# Side-chain swaps in a minibinder against DNA polymerase III subunit gamma/tau

A phenylalanine on a helix of DNA polymerase III subunit gamma/tau marked one end of the site examined here. From it ran a surface of hydrophobic and polar side chains, flanked by arginines on neighbouring strands and a loop. All structures and binding effects described here came from computation, and none was measured.

Target sequence: MKFSTREDIEAPADYVFSQVSDFASFERRALRHGAQVSRVDQNGGTPDVGTQWKIAFKFRGRNRKLDATLEEIESPVGYSVAGASDGMTIRTNVELVPLSPTRTRILVGVELRSKSFTARLVLESMKLAKTKLNKRFRARVVEFAEDIEDRYRKGG

Starting binder, 67 residues: DQERLKRLLKRKLRRFIRRVDDPRARRILRRALDYLENGNPDDDELQSILDFLHFFYYLYGIDDDFV

The predicted pose of the binder on its target:
Amino acid sequence: MKFSTREDIEAPADYVFSQVSDFASFERRALRHGAQVSRVDQNGGTPDVGTQWKIAFKFRGRNRKLDATLEEIESPVGYSVAGASDGMTIRTNVELVPLSPTRTRILVGVELRSKSFTARLVLESMKLAKTKLNKRFRARVVEFAEDIEDRYRKGG
Amino acid sequence: DQERLKRLLKRKLRRFIRRVDDPRARRILRRALDYLENGNPDDDELQSILDFLHFFYYLYGIDDDFV
Repeated sequence: MKFSTREDIEAPADYVFSQVSDFASFERRALRHGAQVSRVDQNGGTPDVGTQWKIAFKFRGRNRKLDATLEEIESPVGYSVAGASDGMTIRTNVELVPLSPTRTRILVGVELRSKSFTARLVLESMKLAKTKLNKRFRARVVEFAEDIEDRYRKGG
Repeated sequence: DQERLKRLLKRKLRRFIRRVDDPRARRILRRALDYLENGNPDDDELQSILDFLHFFYYLYGIDDDFV
């Protein structure tokens, strides 16, 4: 199952890339929502291909785990992250297309695949509600894109 | 306790199947029920079916108290 969208951002590609690849910011957001996040790569340096995160969180009283690996990254072009949780795989792709020196198009794609019977039930259910879920996905990307644009205008 | 959770999940699934008008959604719910009745789910699978039900409630706007 795949969700994808594109948005235009009034900011240069280098700036947009710095915002969408700020993985430390994403880690802090997860921590604020009660998740535990750790890097598997012991150096703690700037994320690069092969960087791995282990994310632990609670969902409805159960401890859940997500392993994430940065598989591709090229500034200011984009990146790919592969995620795995029990029974489910998640692949996220972010691509930037410079439209002008001050305007960038972001392409965001998320692909979900099931490895278990119960995860398959969830994906089949998501397909029934794809229109509703796609609207929510788009809305979140729009909000993220607008936040980047606003930050650039204020401090860019 | 496995047996208690399994019985609870079967009851919830049967109630949900009666309330859902979409035949595609009903088919998915029946597959989950069939697995509980005729399969041998372990504890992790029972918890995953519970998670599946809560996701379905979210999609259809049904409160958790219908569980």

The binder met the target through its second and third helices. Each step altered the running best, initially the starting design, and was compared with it.

## Lysine in place of Leu50

The first step put lysine in place of the binder's Leu50, a third-helix residue with no stable target contact. Predicted binding was improved, and the swap was kept. Lysine formed no stable contact either, so the interface offered no direct explanation.

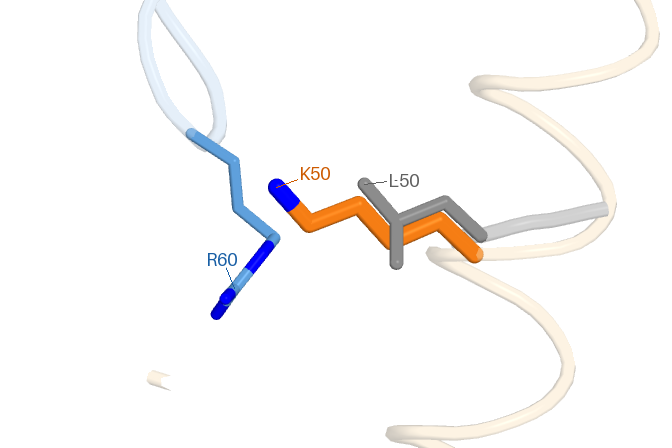
Lysine (orange) in place of Leu50 (gray), with target Arg60 (blue). Each close-up shows one of several predicted models, with close polar atoms joined by dashes; a bond that most other predictions lack is treated as absent in the text.

## Methionine in place of Phe52

The binder's Phe52, which lay against target Leu121 and Val122, became methionine. Predicted binding was essentially unchanged, and phenylalanine stayed. Methionine reached only Leu121, while binder Arg31 and Tyr35 gained packing nearby, which may have compensated.

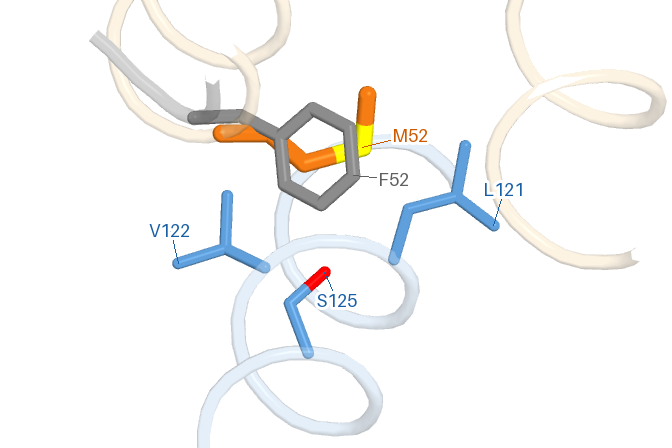
Methionine in place of Phe52, with target Leu121, Val122 and Ser125.

## Valine in place of Tyr35, serine in place of Asp51 and His54

Before these swaps, binder Tyr35 touched target Phe117, Asp51 formed a salt bridge with target Arg64, and His54 packed against and hydrogen-bonded to target Arg60. The combination was expected to reduce affinity and was dropped. Val35 still touched Phe117, but Ser51 offered only hydrogen bonds to target Arg62 and Arg64, and Ser54 lost the bond to Arg60. Weaker pairing with the arginines was a plausible cause.

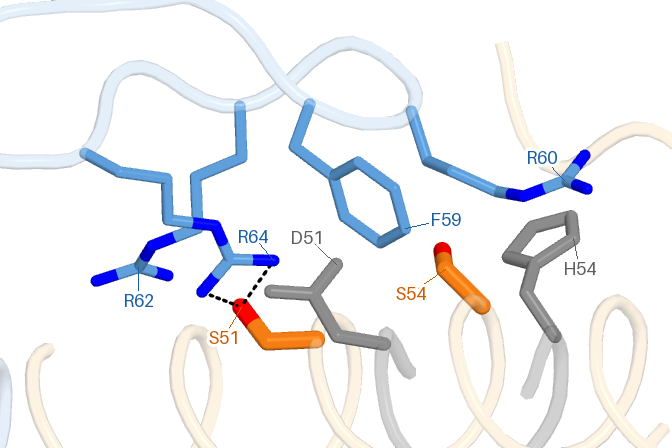
Serine in place of Asp51 and His54, with target Phe59, Arg60, Arg62 and Arg64.

## Histidine in place of Tyr60

The binder's Tyr60 only grazed target Leu128. With histidine there, predicted binding was improved, giving a new running best. His60 settled against Leu128, and binder Leu59 gained target Met126, although binder Phe55 lost target Ser125. The smaller ring probably fitted this part of the helix more closely.

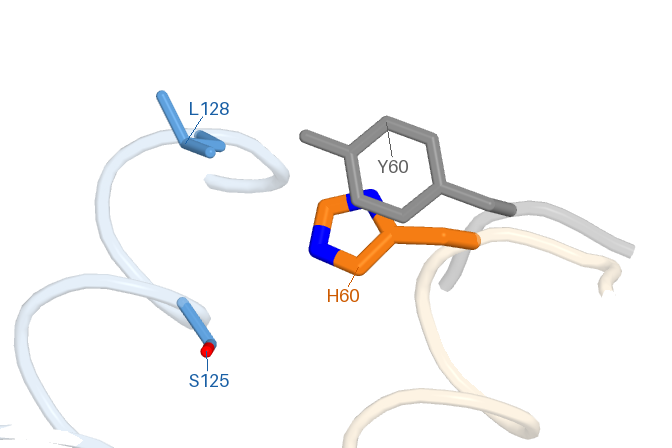
Histidine in place of Tyr60, with target Ser125 and Leu128.

## Serine in place of Gln47

Serine was next tried in place of the binder's Gln47, which rested on target Arg62. It made little difference to predicted binding and was not kept. Serine preserved the contact, suggesting that a long side chain was unnecessary here.

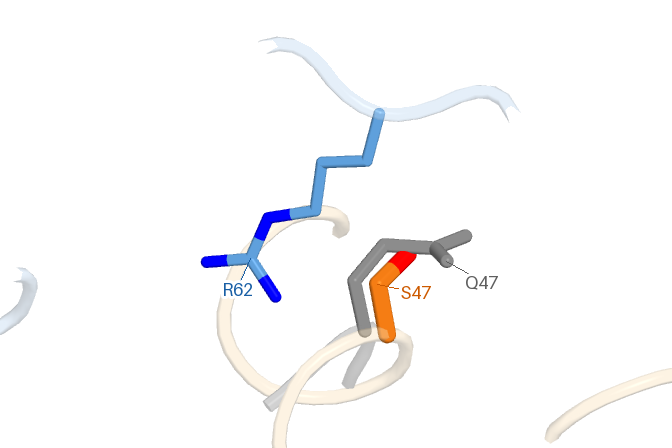
Serine in place of Gln47, with target Arg62.

## Lysine in place of Arg31, glutamate in place of Ala32, isoleucine in place of His60

Binder Arg31 formed a salt bridge with target Glu124, close to the like charge of target Arg120. Ala32 skimmed target Phe117 and Leu121, and His60 touched target Leu128. Swapping all three greatly reduced predicted binding, and the variant was rejected. No reliable pose emerged, so any explanation was tentative, but glutamate may have been poorly accommodated beside hydrophobic side chains.

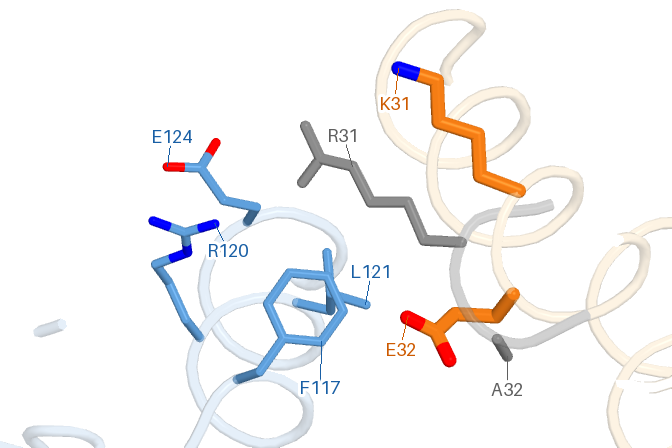
Lysine in place of Arg31 and glutamate in place of Ala32, with target Phe117, Arg120, Leu121 and Glu124.

## Leucine in place of Ser48, phenylalanine in place of Leu59

Binder Ser48 touched target Thr118, while Leu59 nestled among target Ser125, Met126, Ala129 and Leu133. Enlarging both was expected to reduce affinity sharply, and neither swap was retained. Leu48 added target Val122. The binder's Phe59 kept Ala129 and Leu133 and reached target Lys132, but lost Ser125 and Met126. The rigid ring may have fitted less well than leucine, although the swaps were not separated.

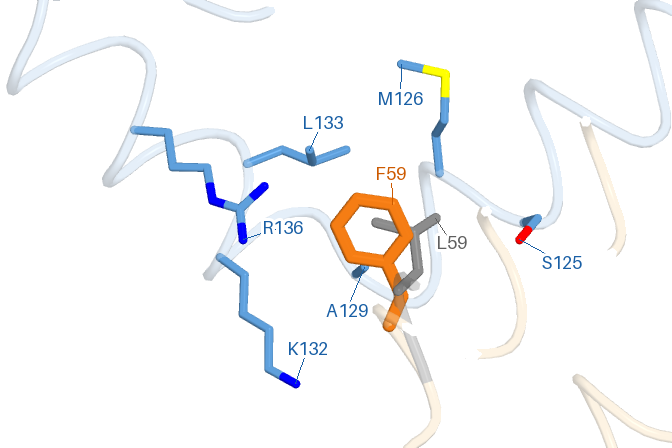
Phenylalanine in place of Leu59, with target Ser125, Met126, Ala129, Lys132, Leu133 and Arg136.

## Glutamine in place of Ile28 and Asp51

Binder Ile28 lay against target Glu124 and Leu128, and Asp51 paired with target Arg62 and Arg64. With glutamine at both positions, predicted binding was much reduced, and the running best stood. The complex could not be modelled with confidence. Losing a hydrophobic side chain, a negative charge, or both could have been responsible.

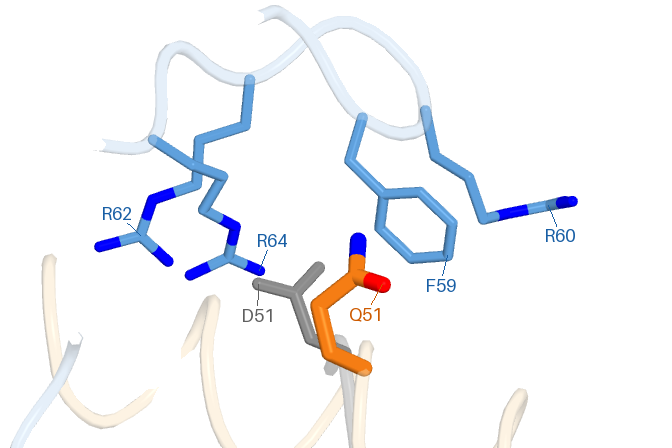
Glutamine in place of Asp51, with target Phe59, Arg60, Arg62 and Arg64.

## Glutamine in place of Arg24, methionine in place of Arg31

This step swapped binder Arg24, which touched target Leu128, and Arg31, which sat between target Glu124 and Arg120. Predicted binding hardly moved, so both arginines remained. Gln24 kept the Leu128 contact, and Met31 packed against target Phe117, Arg120 and Leu121. New packing and relief of repulsion perhaps balanced the lost salt bridge.

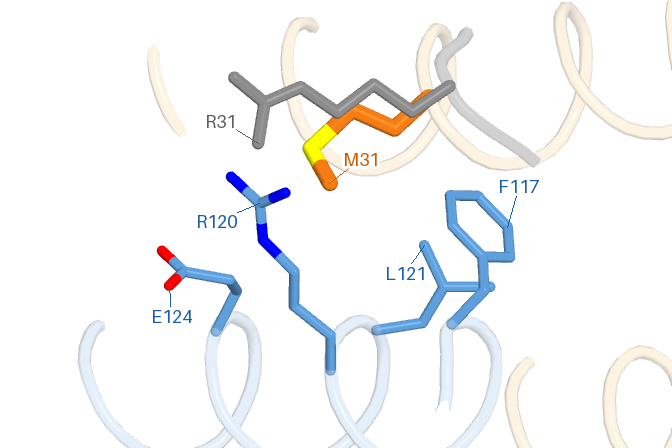
Methionine in place of Arg31, with target Phe117, Arg120, Leu121 and Glu124.

## Lysine in place of Ala32, histidine in place of Ser48, phenylalanine in place of Leu59

Binder Ala32 lightly touched target Phe117 and Leu121, Ser48 met target Thr118, and Leu59 lay among target Ser125, Met126, Ala129 and Leu133. A large reduction in predicted binding followed these swaps, which were discarded. No dependable pose was obtained. Each swap added bulk, so crowding was one possible cause.

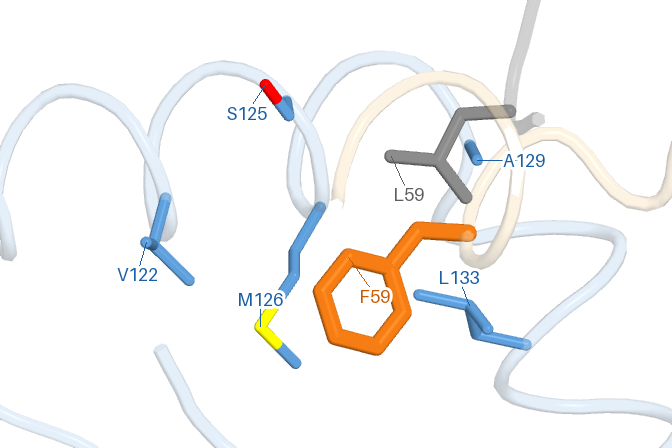
Phenylalanine in place of Leu59, with target Val122, Ser125, Met126, Ala129 and Leu133.

## Histidine in place of Tyr35, threonine in place of Ile49, methionine in place of Phe55

Binder Tyr35 contacted target Phe117, Ile49 met target Thr118, and Phe55 covered target Val122 and Met126. Swapping them left predicted binding about the same, and the running best was retained. His35 and Met55 kept their predecessors' partners, while Thr49 only brushed Thr118. Packing at binder position 55 apparently did not require an aromatic ring.

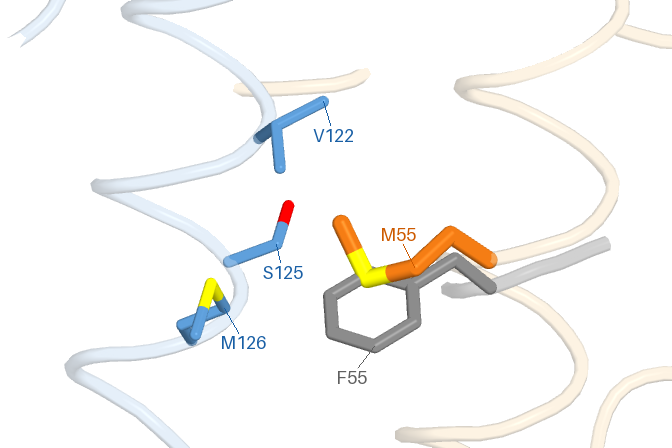
Methionine in place of Phe55, with target Val122, Ser125 and Met126.

## Glutamate in place of Asp44, aspartate in place of Ser48

Binder Asp44 made only slight contact with target Arg62, and Ser48 rested on target Thr118. The swaps were expected to enhance affinity, and both were carried forward. Glu44 remained marginal, whereas Asp48 kept Thr118 and formed salt bridges with target Arg62 and Arg64. This charge pairing was the likelier source of the gain, although neither swap was tried alone.

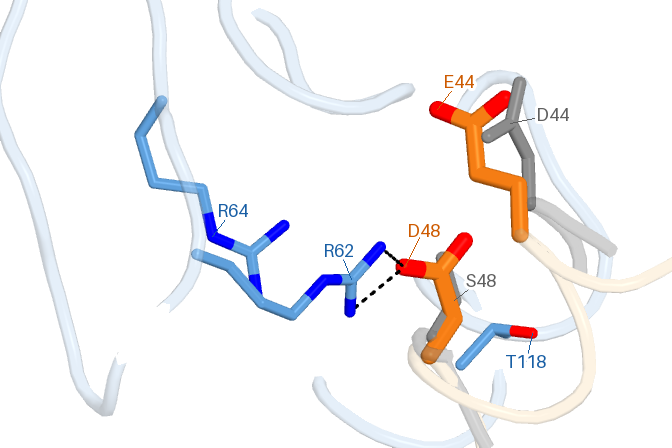
Aspartate in place of Ser48 and glutamate in place of Asp44, with target Arg62, Arg64 and Thr118.

## Lysine in place of Glu37

The binder's Glu37, on the second helix, had no persistent target contact. Reversing its charge left predicted binding effectively unchanged, and glutamate stayed. Lys37 also lacked a steady partner, consistent with a position outside the interface.

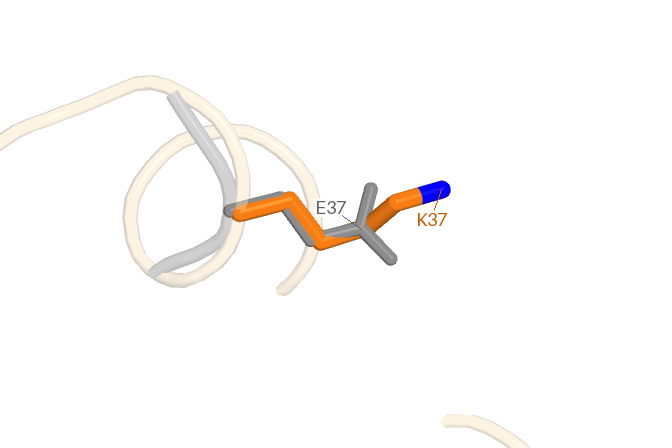
Lysine in place of Glu37, with no target residue near enough to be drawn.

## Asparagine in place of Ile49, glutamate in place of Tyr58, phenylalanine in place of Leu59

Binder Ile49 grazed target Thr118, Tyr58 packed against and hydrogen-bonded to target Arg136, and Leu59 touched target Ser125, Met126 and Leu133. Predicted binding was severely reduced by the swaps, and none was kept. The variant's placement was too uncertain to assign contacts. Phenylalanine at binder position 59 had again accompanied a large loss, implicating it without isolating it.

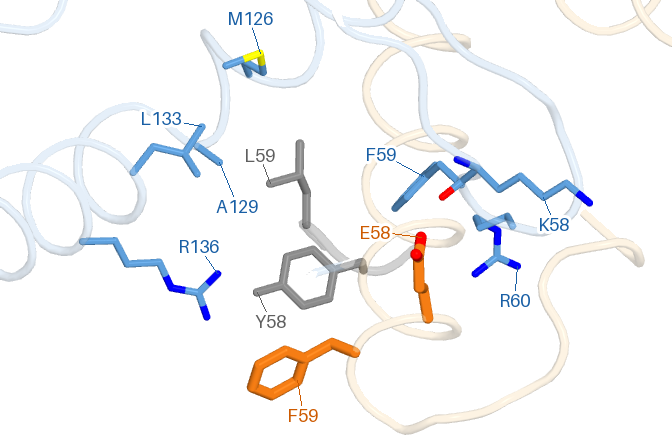
Phenylalanine in place of Leu59 and glutamate in place of Tyr58, laid onto the earlier pose, with target residues including Arg60, Met126, Ala129, Leu133 and Arg136.

## Tyrosine in place of Ala25, methionine in place of Ile28

Binder Ala25 scarcely reached target Leu128, while Ile28 spanned target Leu121, Glu124 and Leu128. Swapping the pair was expected to reduce affinity, so both original residues stayed. Tyr25 packed against Leu128, and Met28 exchanged that partner for target Ser125. Despite new hydrogen bonds elsewhere, the arrangement may have fitted less well than the compact, branched isoleucine.

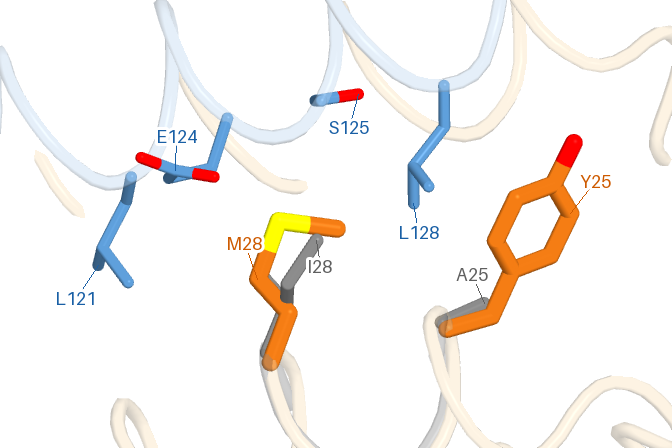
Methionine in place of Ile28 and tyrosine in place of Ala25, with target Leu121, Glu124, Ser125 and Leu128.

## Isoleucine in place of Lys10 and Phe55, lysine in place of Tyr57

Binder Lys10, on the first helix, and Tyr57 had no lasting target contacts, while Phe55 touched target Val122 and Met126. Predicted binding was improved, and all three swaps were adopted. Ile55 kept Val122 and traded Met126 for target Phe59, and binder His60 gained a hydrogen bond to the backbone of target Ser125. Ile10 and Lys57 remained without steady partners. Repacking around Ile55 was a plausible reason, but indirect contributions from the other swaps could not be excluded.

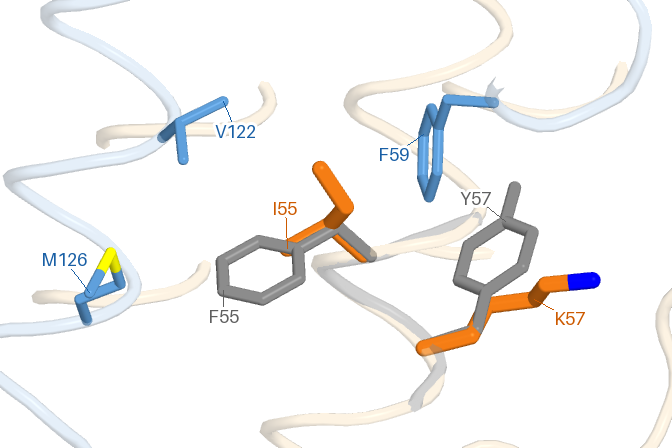
Isoleucine in place of Phe55 and lysine in place of Tyr57, with target Phe59, Val122 and Met126.

## The resulting design

This variant was the best overall, with a confidently modelled interface and predicted binding greatly improved over the start. It carried the new binder residues Ile10, Glu44, Asp48, Lys50, Ile55, Lys57 and His60.

Final sequence: DQERLKRLLIRKLRRFIRRVDDPRARRILRRALDYLENGNPDDEELQDIKDFLHIFKYLHGIDDDFV

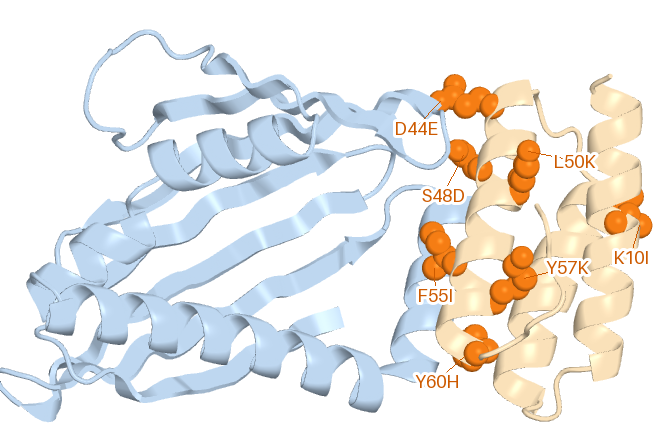
The final complex, with the target in pale blue, the binder in pale orange and side chains that differ from the start as orange spheres.

## What the target wanted from a binder

The predictions favored acidic side chains facing the target's arginines. Binder Asp48 and Asp51 both paired with target Arg62 and Arg64, while Asp51 and His54 also engaged target Arg60.

Along the target's helical surface, they favored closely fitting hydrophobic residues: binder Ile28 against Leu121 and Leu128, Phe52 against Leu121 and Val122, Ile55 between Val122 and the strand residue Phe59, and Leu59 against Met126, Ala129 and Leu133. At binder position 60, histidine was preferred to tyrosine beside target Leu128. Binder positions 24, 31, 35 and 47 contacted the target but tolerated some substitutions.

The swaps to avoid were less certain, because every predicted loss involved several at once. Suspicion fell on phenylalanine at binder position 59, removal of the charge at 51, replacement of isoleucine at 28, large charged residues at 32, and bulky, non-acidic residues at 48.